# Minibinder mutations against a Lautropia AhpC/TSA family antioxidant protein

Target sequence: MILHRFTPPSLRPLLPALLLGLSLSLTSPAMASAPDGEQPAQAASTGATPLDQLAQKKFPAPDGSALDVATLKGKPVVINFWATWCPPCIREMPDLAALAREMGDQAAFLGIAADTDGNVKKFTAKNPGIDFPLVLAGYNALNLSRQWGNERGGLPFTVVLDAKGQIQWRHSGTVDVEALRSMLKSGELR

Starting binder: MDLDKLSKKELIKFMYYAFPGLTEKEAEEMLEKMPDPDSPAYEGLKFQYKNTPKEEIKKILNQ

A model of the two together, with the target as the first chain:
């Protein structure tokens, strides 16, 4: 099985090819804002974080309640895209649930179902051991997963968010739970 | 290009693409249910197929 690791592209330094500019431009009131000069480019470009994007979707839980996004902030979040019609998804979910219980409040776990409400409700009724939060997203879940780097649109697809709500890890296919445990316990996602 | 125009061999190739980690036993069980066009597995695969780029489909099916 192919394991996928994504590294974000690093920004490259600009070429000095435009030395001619003299410019006066100077001017830099921009330089005056540069006392924030270490501000990350992400802050300047500022889209909503992945966690904010999820919150804006307002996907309900199977019981109709809203996902309480405050419970996901400030800690790592394991987000698993799945469906009841996805056999490898179903095969891995007990191990993810066991890890969720082991982690307690050190990490949050969330299953985003690319499935119908009825199918997910039947699944949860038959599988009480899968007790980490699930939300009903319909097939729009697959579109969100692609926005988060699931290029093939396949299932299962798992991302891990850091405490700031940014994606730090993506995996297509079933998760190596021991590797995930080590990542969550490392402290690097806090 | 519709999913229901794929041969059984082609459908199996796409199933392994759509479900990374799918086992042979799981693929056989899915295929037993596929003749029902209203099965959730069929609808899910149809959605994935429609949303897979055409060049990627060609690559998958020519394996």
């Amino acid at each position: 099985m192919i394991l996928h690791r994504f590294t974000p592209p690093s920004l490259r330094p600009l070429l000095p090819a435009l030395l001619l500019g003299l410019s006066l431009s100077l001017t830099s009131p921009a330089m005056a804002s540069a006392p924030d000069g270490e501000q990350p480019a992400q802050a300047a470009s500022t889209g909503a974080t992945p966690l904010d994007q999820l919150a804006q979707k307002k996907f309900p839980a199977p019981d109709g309640s809203a996902l309480d996004v405050a419970t996901l902030k400030g800690k790592p979040v394991v987000i698993n895209f799945w469906a009841t019609w996805c056999p490898p998804c179903i095969r891995e979910m007990p191990d993810l649930a066991a890890l969720a219980r082991e982690m307690g409040d050190q990490a949050a776990f969330l299953g985003i179902a690319a499935d119908t409400d009825g199918n997910v409700k039947k699944f949860t009724a038959k599988n009480p051991g899968i007790d980490f939060p699930l939300v009903l997203a319909g097939y729009n879940a697959l579109n969100l997963s692609r926005q988060w780097g699931n290029e093939r649109g396949g299932l299962p697809f798992t991302v891990v968010l850091d405490a700031k709500g940014q994606i730090q890890w993506r995996h297509s296919g079933t998760v190596d739970v021991e590797a995930l445990r080590s990542m969550l316990k490392s402290g690097e996602l806090r | 290009m519709d999913l229901d125009k794929l041969s059984k061999k082609e459908l199996i190739k796409f199933m392994y693409y759509a479900f990374p980690g799918l086992t042979e036993k799981e693929a056989e069980e899915m295929l037993e249910k596929m003749p029902d066009p209203d099965s959730p597995a069929y609808e899910g695969l149809k959605f994935q197929y429609k949303n897979t780029p055409k060049e990627e489909i060609k690559k998958i099916l020519n394996q």

All structures and outcomes here were computed by prediction, not measured in an assay.

## Around target Trp85, Pro87 and Arg91

Design 1 introduced Met30Asp and Glu43Leu into the starting binder. Met30 had rested on target Pro87, and Glu43 had grazed target Tyr139. Think of the pair as a predicted downgrade to binding. Asp30 formed a salt bridge with target Arg91, but the binder's 19–21 loop lost contacts with target Leu155, Gly173 and Arg91, which may have outweighed it. The starting binder remained the current lead.

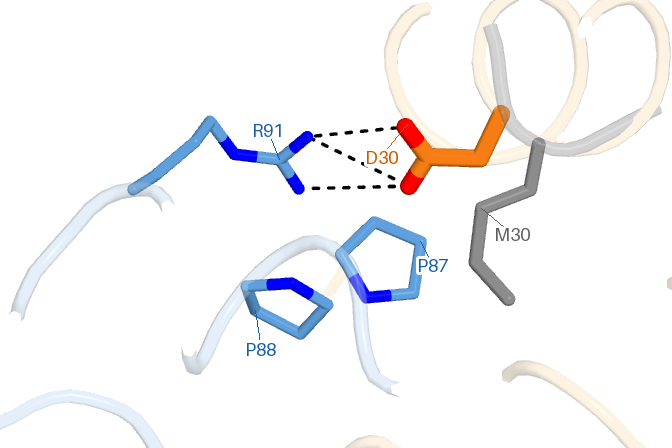
Met30Asp near target Pro87, Pro88 and Arg91, with the old side chain gray, the new one orange and target residues blue. These views use one predicted model apiece and draw its polar contacts as dashes; only those that persist from model to model count as bonds in the text.

Design 2 paired Pro40Lys with Glu43Asp. Pro40 had leaned on target Trp85, with Glu43 near target Tyr139. In this variant, the binder's predicted hold was about unchanged, and neither mutation was kept. Lys40 met target Asn119 instead, perhaps an even trade.

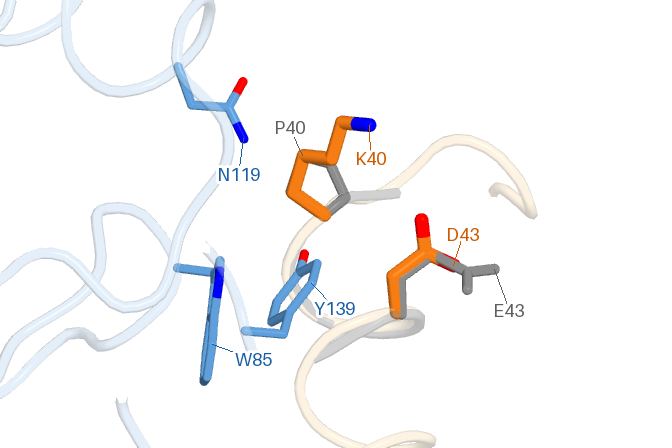
Pro40Lys and Glu43Asp with target Trp85, Asn119 and Tyr139.

Design 3 combined Glu26Lys and Asn51Arg. Glu26 had touched target Pro87 and formed a salt bridge with target Arg91, while Asn51 had brushed target Arg146. These changes sharply decreased predicted affinity and were dropped. No reliable pose emerged, but repulsion between Lys26 and the positively charged arginine is a plausible cause.

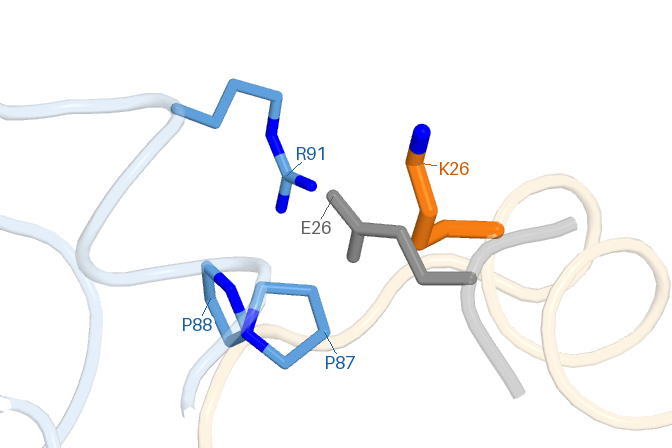
Glu26Lys with target Pro87, Pro88 and Arg91.

Design 4 carried Leu22Ser and Gln48Leu. Leu22 had sat against target Pro87, and Gln48 had hydrogen-bonded to the backbone of target Gly153. The pair amounted to a modelled downgrade and was discarded. Both new side chains made only glancing contact, so either the lost packing or the lost hydrogen bond could have been responsible.

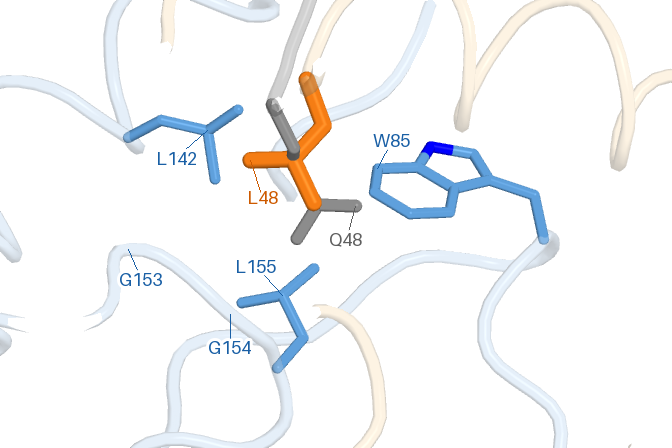
Gln48Leu with target Trp85, Leu142 and Gly153.

Design 5 made Glu26Gln, at the salt bridge to target Arg91, and Ala41Gly, at a faint contact with target Trp85. The binder's predicted hold was weaker, and the current lead stood. Gln26 still touched target Pro87 but lost the salt bridge. That suggests the charge mattered, although glycine may also have loosened the binder's third helix.

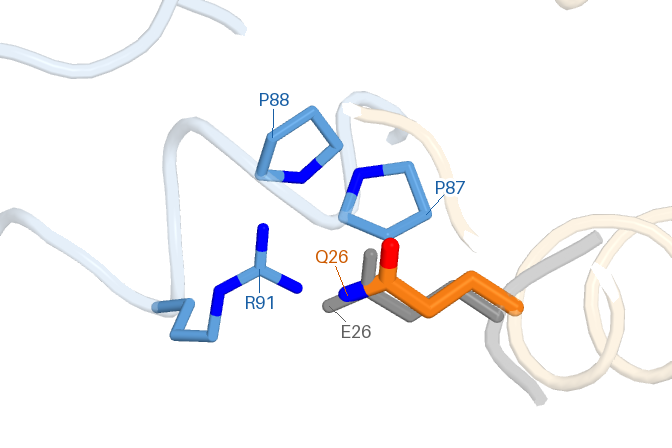
Glu26Gln beside target Pro87 and Arg91.

Design 6 introduced Phe19Val and Gly21Thr. Phe19 had contacted target Trp85, Cys86, Pro88 and Leu155, and the Gly21 backbone had hydrogen-bonded to target Arg91. The changes left computed affinity essentially unaltered and were not retained. Val19 kept only target Trp85 and Pro88, and binder Pro20 lost its packing. Thr21 preserved the hydrogen bond and reached target Gly173, possibly compensating.

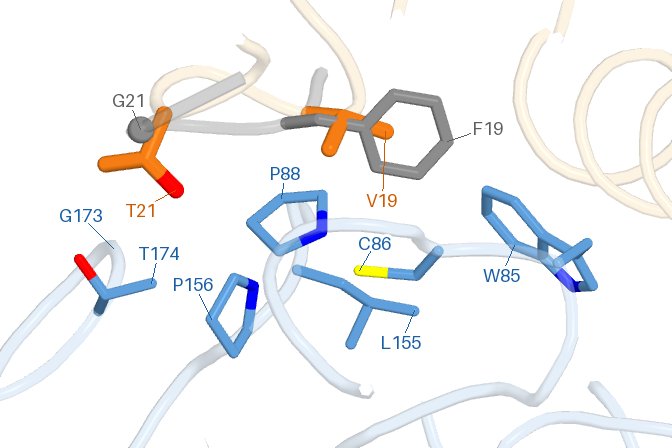
Phe19Val and Gly21Thr with target Trp85, Pro88, Leu155 and Gly173.

Design 7 combined Met30Gln and Asn51Gln. Met30 had lain on target Pro87, while Asn51 had scarcely reached target Arg146. Think of this pair as a predicted upgrade, which became the current lead. Gln30 kept the proline contact and hydrogen-bonded to the backbone of target Trp85, whereas Gln51 stayed peripheral. An amide offers a bond that methionine cannot donate, a possible source of the gain, though neither mutation was tested alone.

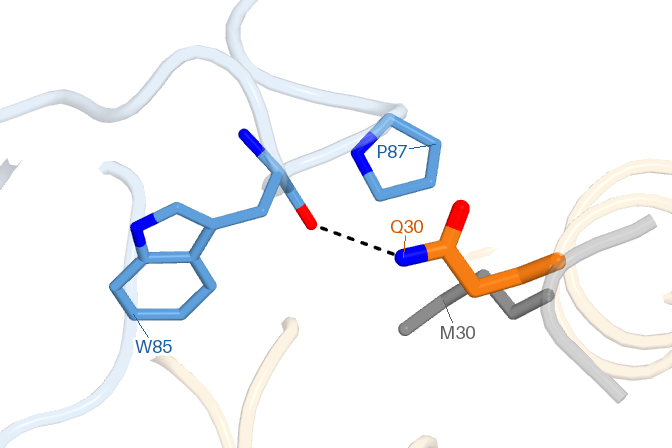
Met30Gln beside target Trp85 and Pro87.

## Target Trp85 and the 152–156 loop

Design 8 made Gln48Met and Ile60Val. Gln48 had bonded to the backbone of target Gly153, and Ile60 had no lasting contact with the target. The binder's modelled hold was stronger, and this became the current lead. Met48 settled against target Trp85 and Gly154, while Val60 stayed out of the interface. A flexible, nonpolar side chain probably suited the tryptophan surface better than an amide.

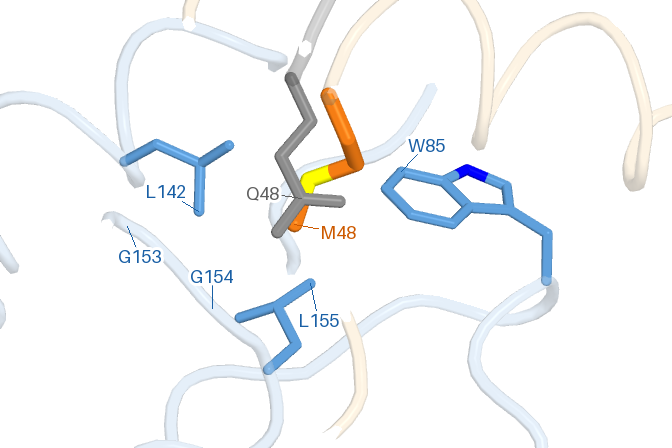
Gln48Met with target Trp85, Gly153 and Gly154.

Design 9 paired Pro40Lys with Glu43Gln. Pro40 had rested on target Trp85, and Glu43 had no persistent partner on the target. The changes increased predicted affinity, and both joined the current lead. Lys40 only skimmed target Thr84 and Trp85, and Gln43 remained unengaged. Elsewhere, binder Pro20 and Met48 gained target Leu155, binder Gln51 gained target Tyr139, and binder Gln30 lost its hydrogen bond. The benefit may have been indirect, since the mutated residues' own contacts did not explain it.

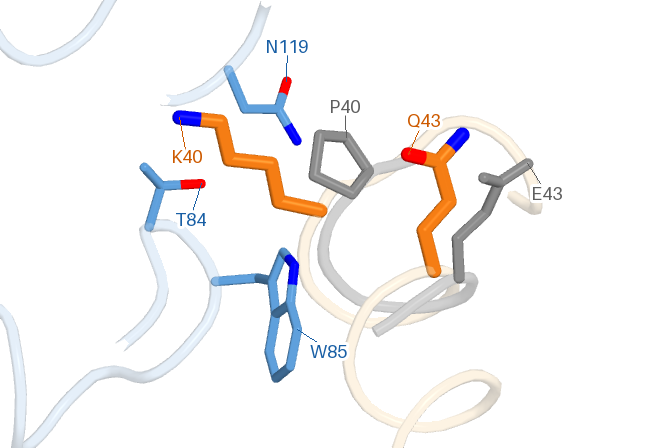
Pro40Lys and Glu43Gln with target Thr84, Trp85 and Asn119.

Design 10 carried Pro20Ser and Glu26Tyr. Pro20 had nestled among target Gly154, Leu155, Ser172 and Gly173, and Glu26 had paired with target Arg91. This was a large predicted downgrade and was dropped. The complex could not be modelled with confidence, but losing both a rigid loop residue and the negative charge is a reasonable explanation.

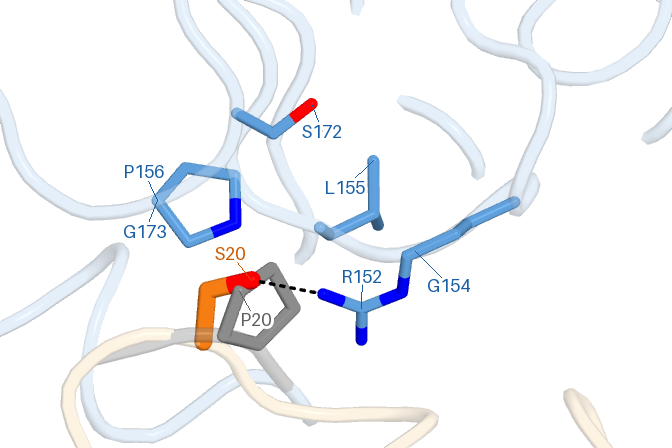
Pro20Ser with target Gly154, Leu155, Ser172 and Gly173.

## Around target Tyr139, Leu142 and Leu155

Design 11 introduced Thr23Ile and Phe47Lys. Thr23 had grazed target Arg91, and Phe47 had spanned target Trp85, Tyr139 and Leu142. The binder's expected hold was about the same, so the current lead stayed. Lys47 retained only the tyrosine contact. Gains elsewhere, including the restored hydrogen bond from binder Gln30 to target Trp85, may have balanced the losses.

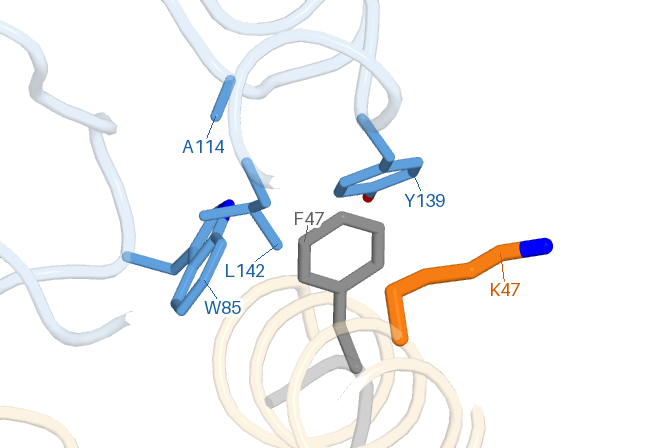
Phe47Lys with target Trp85, Tyr139 and Leu142.

Design 12 combined Leu22Phe and Phe47Leu. Leu22 had touched target Pro87, and Phe47 had covered target Trp85, Tyr139 and Leu142. The changes greatly decreased computed affinity and were discarded. Phe22 added target Pro88, Leu47 lost target Trp85, and binder Gln51 lost contacts with target Tyr139 and Arg146. Because position 47 had tolerated lysine with similar losses, the bulkier ring at 22 is the likelier cause.

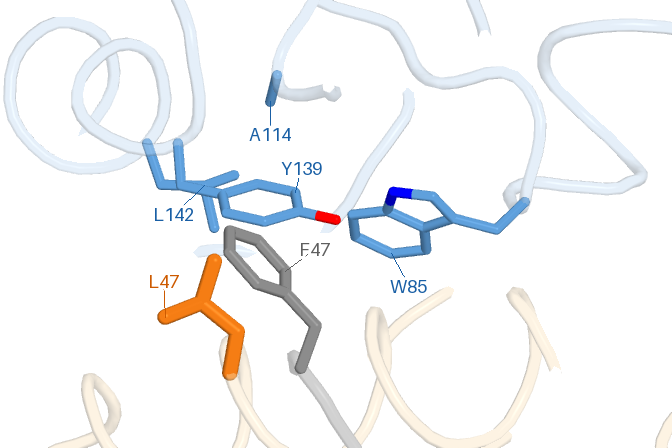
Phe47Leu with target Trp85, Tyr139 and Leu142.

Design 13 made Tyr17Ala and Gly44Phe. Tyr17 had held target Arg152 through packing and a backbone hydrogen bond, while Gly44 had hardly met target Trp85. Think of the pair, which was not kept, as a predicted downgrade. Ala17 lost contact with the target. Phe44 reached target Trp85, Leu142 and Leu155, but binder Phe47 and Met48 came off the tryptophan. The lost tyrosine, crowding by the new ring, or both could explain the result.

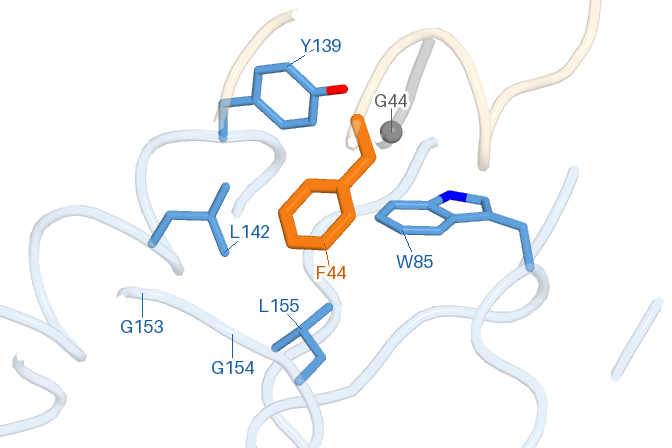
Gly44Phe with target Trp85, Leu142 and Leu155, the old binder overlaid on the new pose.

Design 14 paired Phe19Leu with Pro20Leu. Phe19 had lain along target residues Trp85 to Pro88, and Pro20 against target Gly154, Leu155, Ser172 and Gly173. The binder's predicted hold was weaker, leaving the current lead in place. Leu19 lost target Pro87 and Pro88, although Leu20 gained a backbone hydrogen bond with target Leu155. Since valine had been tolerated at 19, losing proline's rigidity at 20 may have mattered more.

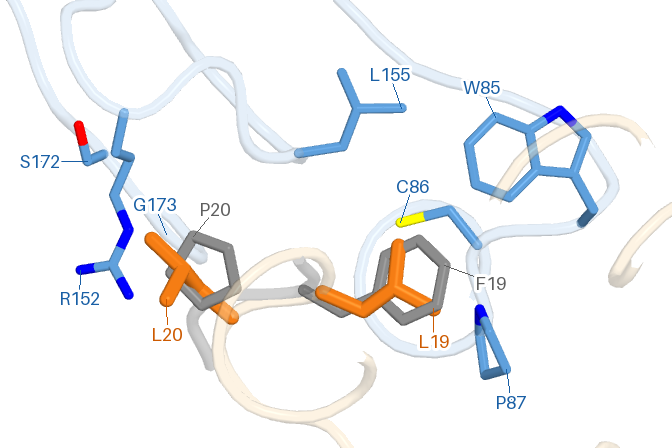
Phe19Leu and Pro20Leu with target Trp85, Cys86, Arg152 and Leu155.

Design 15 carried Lys40Asp and Met48Ile. Lys40 had brushed target Thr84 and Trp85, and Met48 had contacted target Trp85, Gly154 and Leu155. The changes did not appreciably alter predicted affinity and were not adopted. Ile48 kept only the tryptophan contact. Asp40 pressed against that same residue and hydrogen-bonded to target Asn119, perhaps making up the difference.

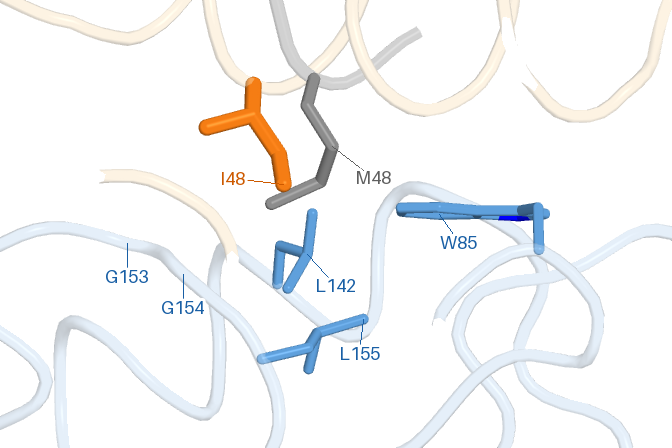
Met48Ile with target Trp85, Gly154 and Leu155.

## The whole interface

Design 9 was the best overall, with a confidently modelled interface and far better predicted binding than the start. It carried Met30Gln, Pro40Lys, Glu43Gln, Gln48Met, Asn51Gln and Ile60Val.

Final binder: MDLDKLSKKELIKFMYYAFPGLTEKEAEEQLEKMPDPDSKAYQGLKFMYKQTPKEEIKKVLNQ

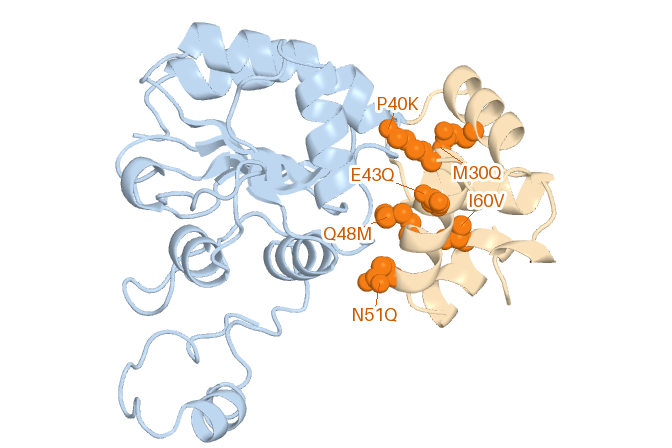
The final complex, with the target pale blue, the binder pale orange and side chains that differ from the start as orange spheres.

Mutations came in pairs, so preferences at single positions are inferences. The predictions favor a binder that covers target Trp85 to Pro88 with nonpolar side chains, here Phe19, Leu22 and Met48, and offers target Arg91 a negative charge from Glu26. They also favor Tyr17 against target Arg152, the Ala18 backbone bonded to target Leu155, and a rigid Pro20 beside target Ser172 and Gly173. Neutral glutamines suit binder position 30, by target Pro87, and position 51, by target Tyr139, Leu142 and Arg146.

Binder positions 19, 40 and 47 appear to allow some variation when other contacts compensate. The predictions argue against removing the charge at 26, replacing Pro20 or Tyr17, shrinking or enlarging Leu22, and placing aspartate at 30 or a bulky ring at 44.